# Shaping a minibinder against a Mur ligase domain

We begin with a helical minibinder of 79 residues, resting mainly by its first and third helices on a Mur ligase C-terminal domain-containing protein from Sphingomonadales.

Target: MLRHQGAVHVPEAAMRAAADWAHWPARMQRLGDGPLRARLPEGSDLWLDGAHNPNAAQPVARALRTLARGRPVTLVIGMLANKEADAVLRILAPSVHRLVAVPVPGHAHHAPDALATIGRDLGLAVETAPTIPAALDRVDAARLVLIAGSLYLAGEVLALNDEVPD

Starting design: SQSALQDAIIEAIIDAIPRNPGDYSELEERVISLFSQLDPKSKKEAIYVVLGQKRQLGDEHAPLKEALRRIIRRMAALL

Structure prediction before any mutation:
Amino acid sequence: MLRHQGAVHVPEAAMRAAADWAHWPARMQRLGDGPLRARLPEGSDLWLDGAHNPNAAQPVARALRTLARGRPVTLVIGMLANKEADAVLRILAPSVHRLVAVPVPGHAHHAPDALATIGRDLGLAVETAPTIPAALDRVDAARLVLIAGSLYLAGEVLALNDEVPD
Amino acid sequence: SQSALQDAIIEAIIDAIPRNPGDYSELEERVISLFSQLDPKSKKEAIYVVLGQKRQLGDEHAPLKEALRRIIRRMAALL
Repeated sequence: MLRHQGAVHVPEAAMRAAADWAHWPARMQRLGDGPLRARLPEGSDLWLDGAHNPNAAQPVARALRTLARGRPVTLVIGMLANKEADAVLRILAPSVHRLVAVPVPGHAHHAPDALATIGRDLGLAVETAPTIPAALDRVDAARLVLIAGSLYLAGEVLALNDEVPD
Repeated sequence: SQSALQDAIIEAIIDAIPRNPGDYSELEERVISLFSQLDPKSKKEAIYVVLGQKRQLGDEHAPLKEALRRIIRRMAALL
């Protein structure tokens, strides 16, 4: 029988963290000056993330706790019809104070009213808005705003803020 | 459909993340082939979607980020 020497093992928590990063990037984008950002009250921050599945939503929920710095958090969310909206919203809800549900134009998506119902059942203050600009116009005091839930929505936000492709 | 072509682009990029290949030529050619089949409005949307995917990648994915930079430049040239 061959003798085996044990290899040095990476702790389970580190291995799980590495696997999570390998499947979905966890980096939120802070949006700079632009037409979309300008709709928010002075002192607000505007952040963007895909956050379209539970694995992608986990690091976002953790980041919101740090980034909010005591400010209320408004989540603007639109999700494709084939995504697990309840699971994603359940992960984000503890870090969020208000939800504004929006459509994802041109793509099959969860109705904004359906997303609002899920948010309400999770204890959030909820609204719907017909567009991203309309959702941001509802923010009446300085806060952290996150737009999330789909990569198509993220692309729309970058276009609306006049981001320059590089 | 246009959405299906865009989904294929998104999925191709997502699938590349864990593979971490030494050469992204296959990804680049596949994405450009799919992009070329889009109508003008969907092309503009796809560029921003891919830009968003690139910006969400951390520095541990620098080779893929560089491939996505090349892809975006090629997409812009096809508008």

The binder's Gln6, Asp7, Ile10 and Val49 gather around target Tyr152, while its Ser3 and Glu45 hydrogen-bond to target His107. Binder Tyr48 and Leu51 lie against target Leu158, and binder Lys54 and Arg55 form salt bridges with target Asp166 and Glu163, respectively.

Every complex here is modeled, and every binding outcome is predicted rather than measured. We compare each design with the baseline, the best design up to that point.

## 1. Position 49

With proline in place of Val49, the design ranks far lower. Valine touches target Tyr152 from within helix 3, but the variant cannot be placed reliably. Proline lacks the backbone NH that helical hydrogen bonding needs, so it probably distorts the helix.

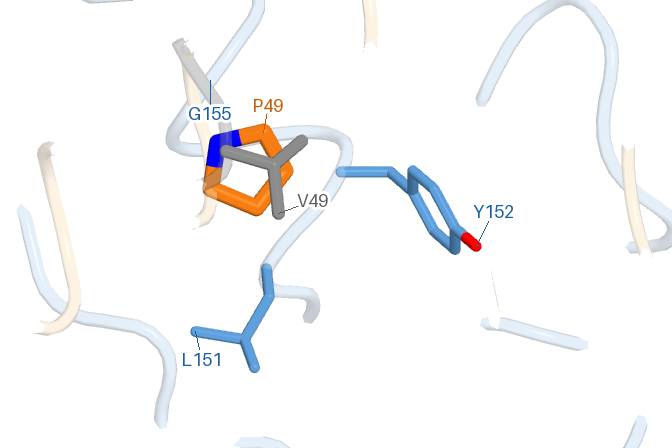
Proline (orange) in place of Val49 (gray), laid onto the earlier pose, with target Leu151, Tyr152 and Gly155 in blue. Only one of the repeated predictions is pictured each time, with dashes for its possible hydrogen bonds; a bond that most other predictions lack is treated as absent in the text.

## 2. Position 57

Isoleucine in place of Leu57 gives a large predicted gain and becomes the baseline. Either loop residue only grazes target Pro25. Elsewhere, binder Gln56 gains a hydrogen bond to the backbone of target Gly50, and binder Ser3 loses its bond to target His107. These contacts do not explain so large an effect.

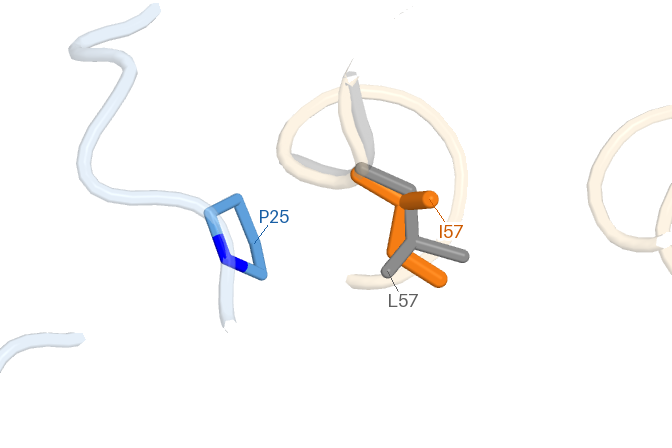
Isoleucine in place of Leu57, with target Pro25.

## 3. Positions 52 and 53

Now take phenylalanine in place of Gly52 and methionine in place of Gln53: predicted affinity is higher, and both carry forward. Where glycine hardly reaches the target, the ring meets target Gln29, Leu48, Asp49, Leu151, Ala154 and Leu158. Methionine makes less contact than glutamine, which lies against target Trp24 and Leu151. Covering a largely nonpolar patch and removing a flexible glycine from a helix could both help, but we cannot separate the two substitutions.

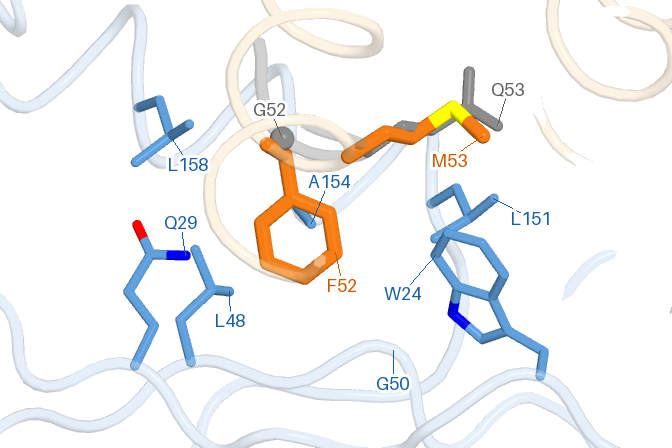
Phenylalanine in place of Gly52 and methionine in place of Gln53, with target Trp24, Gln29, Leu151 and Leu158.

## 4. Positions 3 and 52

Aspartate in place of Ser3, with tryptophan in place of Phe52, brings a large predicted loss. In the baseline, serine hydrogen-bonds to target Gly106 and His107, and phenylalanine covers the nonpolar patch. The variant has no dependable pose, so the new charge, the larger ring or both could be responsible.

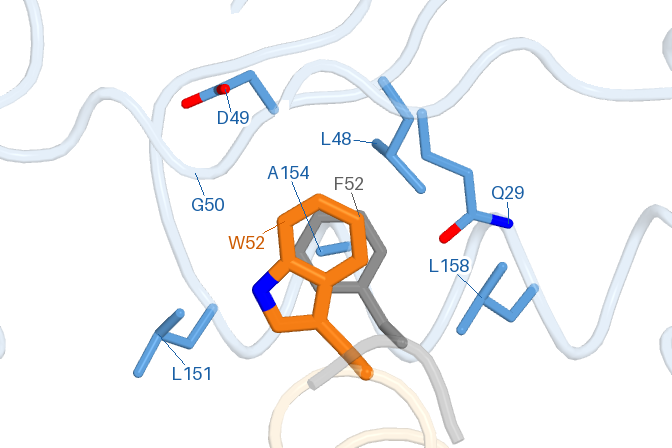
Tryptophan in place of Phe52, with target Gln29, Leu48, Leu151 and Leu158.

## 5. Positions 18 and 52

With asparagine in place of Pro18 and tryptophan in place of Phe52, the design is predicted to bind far worse. Asparagine brushes target Ala18, Ala19 and Asp20, where proline has no steady contact. Tryptophan keeps most of phenylalanine's partners but loses target Leu151, as does binder Ile10. Contacts with target Pro165 and Asp166 thin out too. The ring may be too bulky, though it never appears as a lone substitution.

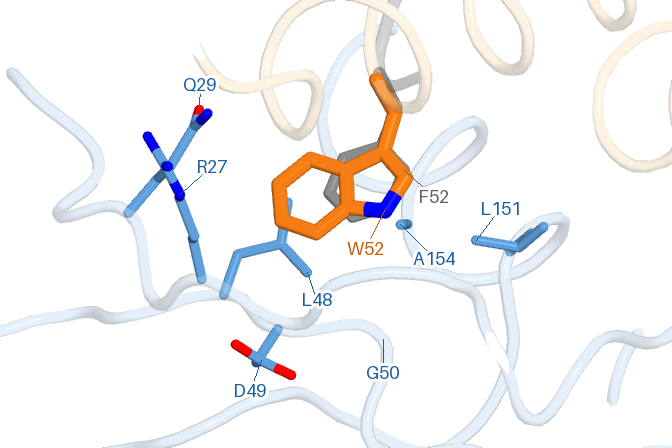
Tryptophan in place of Phe52, with target Gln29, Leu48, Leu151 and Ala154.

## 6. Positions 15 and 57

Tyrosine in place of Asp15 and leucine in place of Ile57 together rank higher, giving our next baseline. Tyrosine only skims target Asp20, where aspartate makes no lasting contact. The restored leucine, more engaged than isoleucine, rests on target Pro25 and hydrogen-bonds through its backbone to target Arg27. Helix 1 also gains contacts with target Asp20 and His23. Since this reverses an earlier predicted gain, either the preference at 57 depends on its surroundings or tyrosine outweighs a cost.

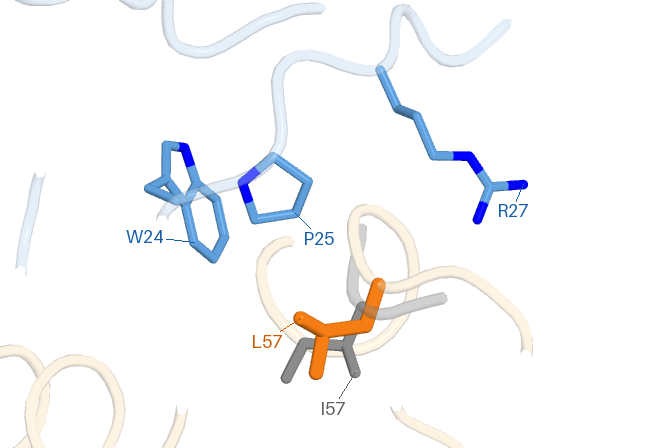
Leucine in place of Ile57, with target Trp24, Pro25 and Arg27.

## 7. Position 51

Threonine in place of Leu51 leaves predicted affinity about the same, and the baseline stays. Both side chains touch target Leu158 and Pro165, which suggests that a smaller, partly polar residue suffices here.

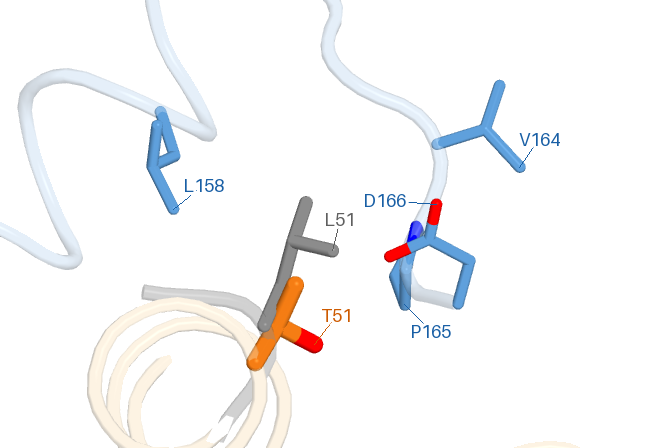
Threonine in place of Leu51, with target Leu158 and Pro165.

## 8. Positions 51 and 56

Put tryptophan in place of Leu51 and histidine in place of Gln56, and the design ranks lower. Tryptophan keeps leucine's partners and adds target Glu163, Val164 and Asp166. Histidine trades glutamine's hydrogen bonds to target Gln29 and Asp49 for bonds to target Trp24 and the Pro25 backbone. Binder Arg55 loses its salt bridge to target Asp166. The new contacts may not repay the polar pairings they displace.

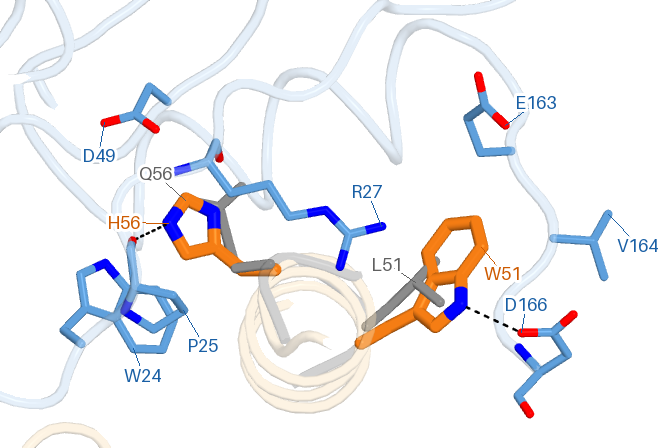
Tryptophan in place of Leu51 and histidine in place of Gln56, with target Trp24, Arg27, Glu163 and Asp166.

## 9. Positions 14 and 53

Glutamate in place of Ile14 and glutamine in place of Met53 rank about level with the baseline, so neither is kept. Isoleucine lies against target Asp20, Trp21 and Trp24, whereas glutamate only grazes target His52 and Leu151. Glutamine keeps target Leu151 but loses Trp24. The pose shifts, and the contacts do not explain why these losses cost so little.

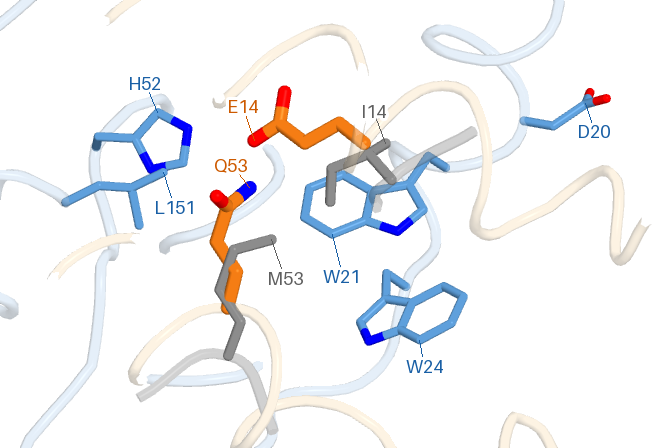
Glutamate in place of Ile14 and glutamine in place of Met53, with target Trp21, Trp24 and Leu151.

## 10. Positions 3 and 52

Methionine in place of Ser3, with tyrosine in place of Phe52, gives a predicted loss. Methionine gives up serine's hydrogen bond to target His107. Tyrosine keeps the ring's contacts and adds a bond to the backbone of target Gly50, while binder Met53 leaves target Leu151. The cost may come from the missing His107 bond or from burying a hydroxyl.

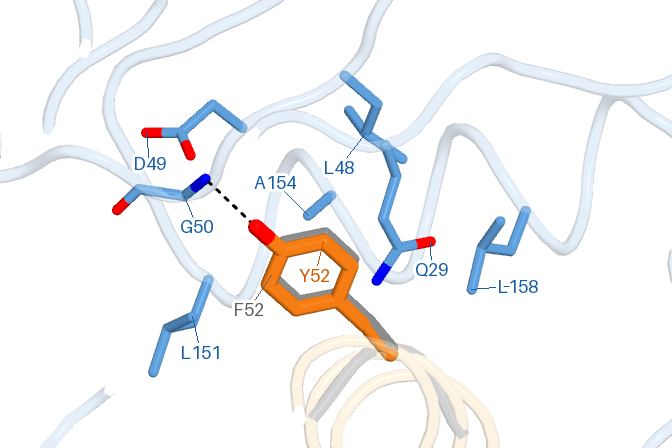
Tyrosine in place of Phe52, with target Gln29, Gly50, Leu151 and Leu158.

## 11. Positions 3 and 52

With aspartate in place of Ser3 and leucine in place of Phe52, predicted affinity is far lower. Aspartate still bonds to target His107. Leucine keeps the nonpolar patch but no longer packs against target Gln29, Asp49 and Gly50. Binder Asp7 and Lys54 each lose a hydrogen bond, to target Tyr152 and Asp166 respectively. Both designs containing Asp3 fall steeply, making its charge a suspect, but both also alter position 52.

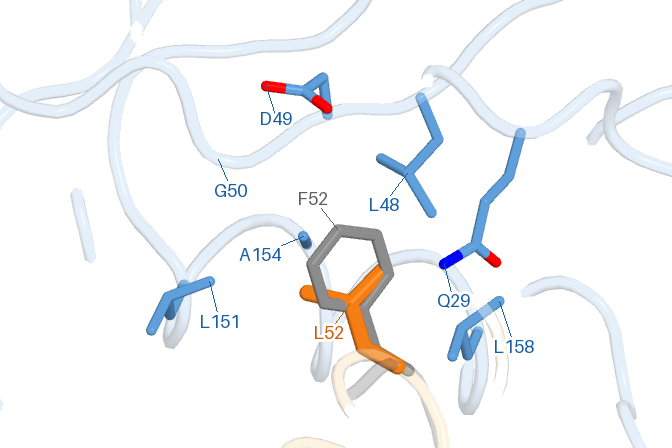
Leucine in place of Phe52, with target Leu48, Leu151, Ala154 and Leu158.

## 12. Position 51

Valine in place of Leu51 ranks about the same and is not carried forward. Like threonine, it preserves the contacts with target Leu158 and Pro165, so leucine's extra length seems dispensable.

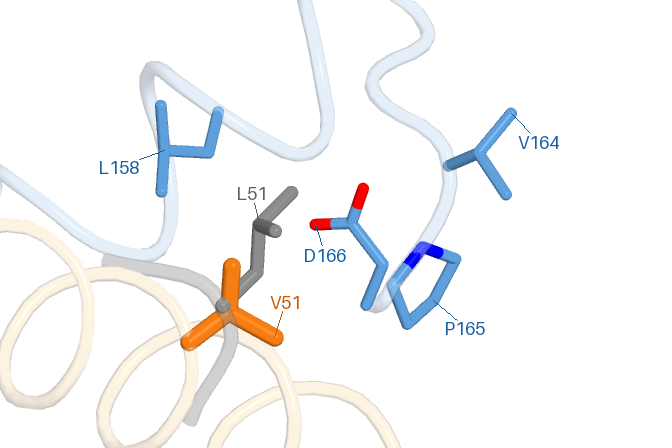
Valine in place of Leu51, with target Leu158 and Pro165.

## 13. Positions 3 and 14

Asparagine in place of Ser3 and glutamate in place of Ile14 bring no clear predicted change, and the baseline holds. Asparagine, neutral and polar like serine, keeps the bond to target His107 and adds one to the backbone of target Gly106. Glutamate again gives up isoleucine's packing, and helix 1 loses target His23. Perhaps those contacts contribute little.

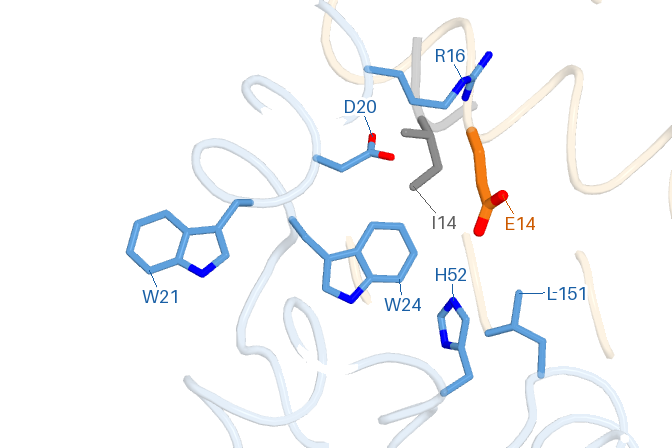
Glutamate in place of Ile14, with target Asp20, Trp21 and Trp24.

## 14. Position 52

With valine in place of Phe52, the design is predicted to bind about as well, and phenylalanine stays. Valine keeps the backbone hydrogen bond to target Gln29 but packs only against target Ala154 and Leu158. The ring therefore appears optional. That strengthens our suspicion of Asp3 in design 11, although leucine and valine differ in shape.

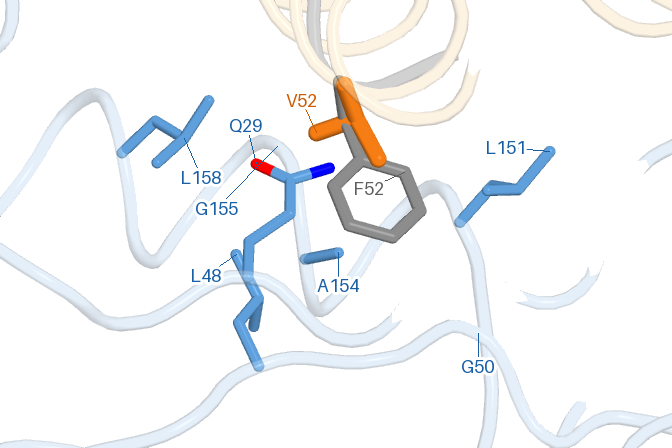
Valine in place of Phe52, with target Gln29, Ala154 and Leu158.

## 15. Position 18

Arginine in place of Pro18 leaves the ranking essentially unchanged and is not kept. Either residue touches target His23. Binder Ile14 and Ile17 lose target Asp20 and His23 respectively, again suggesting a forgiving edge of the interface.

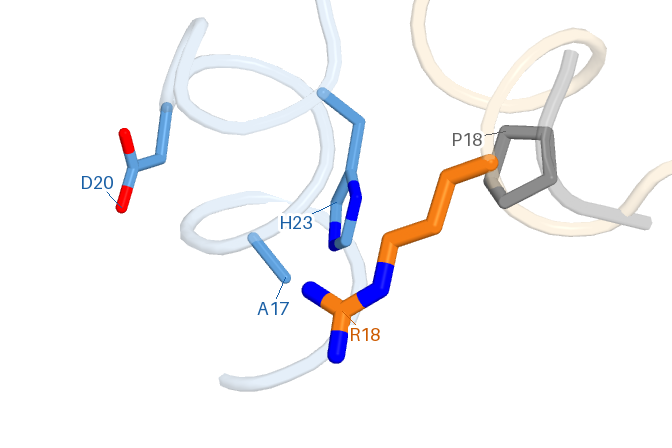
Arginine in place of Pro18, with target Ala17, Asp20 and His23.

## 16. Position 56

With serine in place of Gln56, predicted affinity is similar, and the baseline stands. Serine retains the contact with target Trp24 and the hydrogen bond to target Gln29, while dropping target Arg27 and Asp49. The Gln29 bond, which histidine lacks in design 8, may be the more useful one.

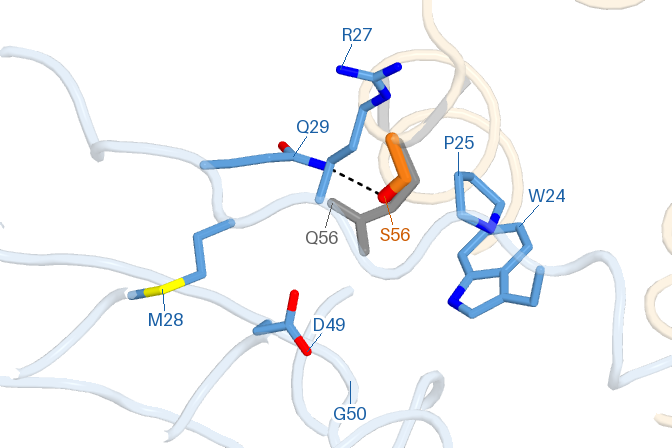
Serine in place of Gln56, with target Trp24, Arg27, Gln29 and Asp49.

## What this target wants

Design 6 is the best overall and ranks far higher than the start. It carries Tyr15, Phe52 and Met53, with the original Leu57 restored.

Final design: SQSALQDAIIEAIIYAIPRNPGDYSELEERVISLFSQLDPKSKKEAIYVVLFMKRQLGDEHAPLKEALRRIIRRMAALL

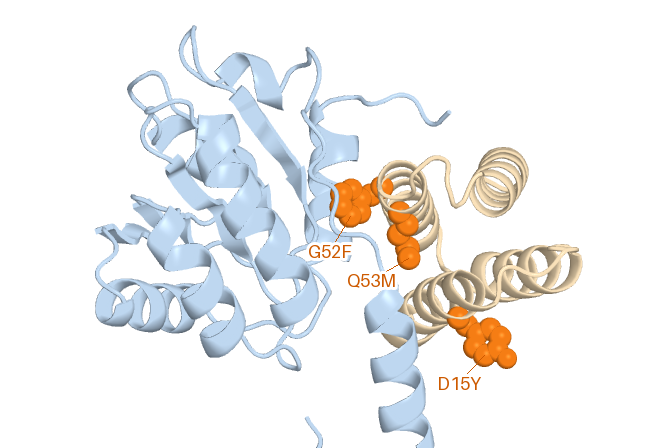
The final complex, with the target pale blue, the binder pale orange and the side chains that differ from the start as orange spheres.

The predictions favor an intact helix 3, with binder Tyr48, Val49, Leu51 and Phe52 presenting nonpolar surface to target Leu151, Tyr152, Ala154, Leu158 and Pro165. Binder Ile10 joins them from helix 1. Around this core, binder Asp7 and Glu45 hydrogen-bond to target Tyr152 and His107, and binder Lys54 and Arg55 meet the target's acidic tail, though no substitution tests these residues.

At binder position 52, the predictions favor phenylalanine or valine. Position 51 accepts leucine, valine or threonine. Neutral hydrogen-bonding residues suit position 3 (serine or asparagine) and position 56 (glutamine or serine). Positions 14, 18 and 53 appear to allow some variety, while position 57 is worth trying with both leucine and isoleucine.

The predictions argue most directly against proline at 49. From paired substitutions only, they also caution against tryptophan at 52 and aspartate at 3, and less firmly against tyrosine or leucine at 52, methionine at 3, and tryptophan at 51 with histidine at 56. Extra contacts alone do not guarantee higher predicted affinity.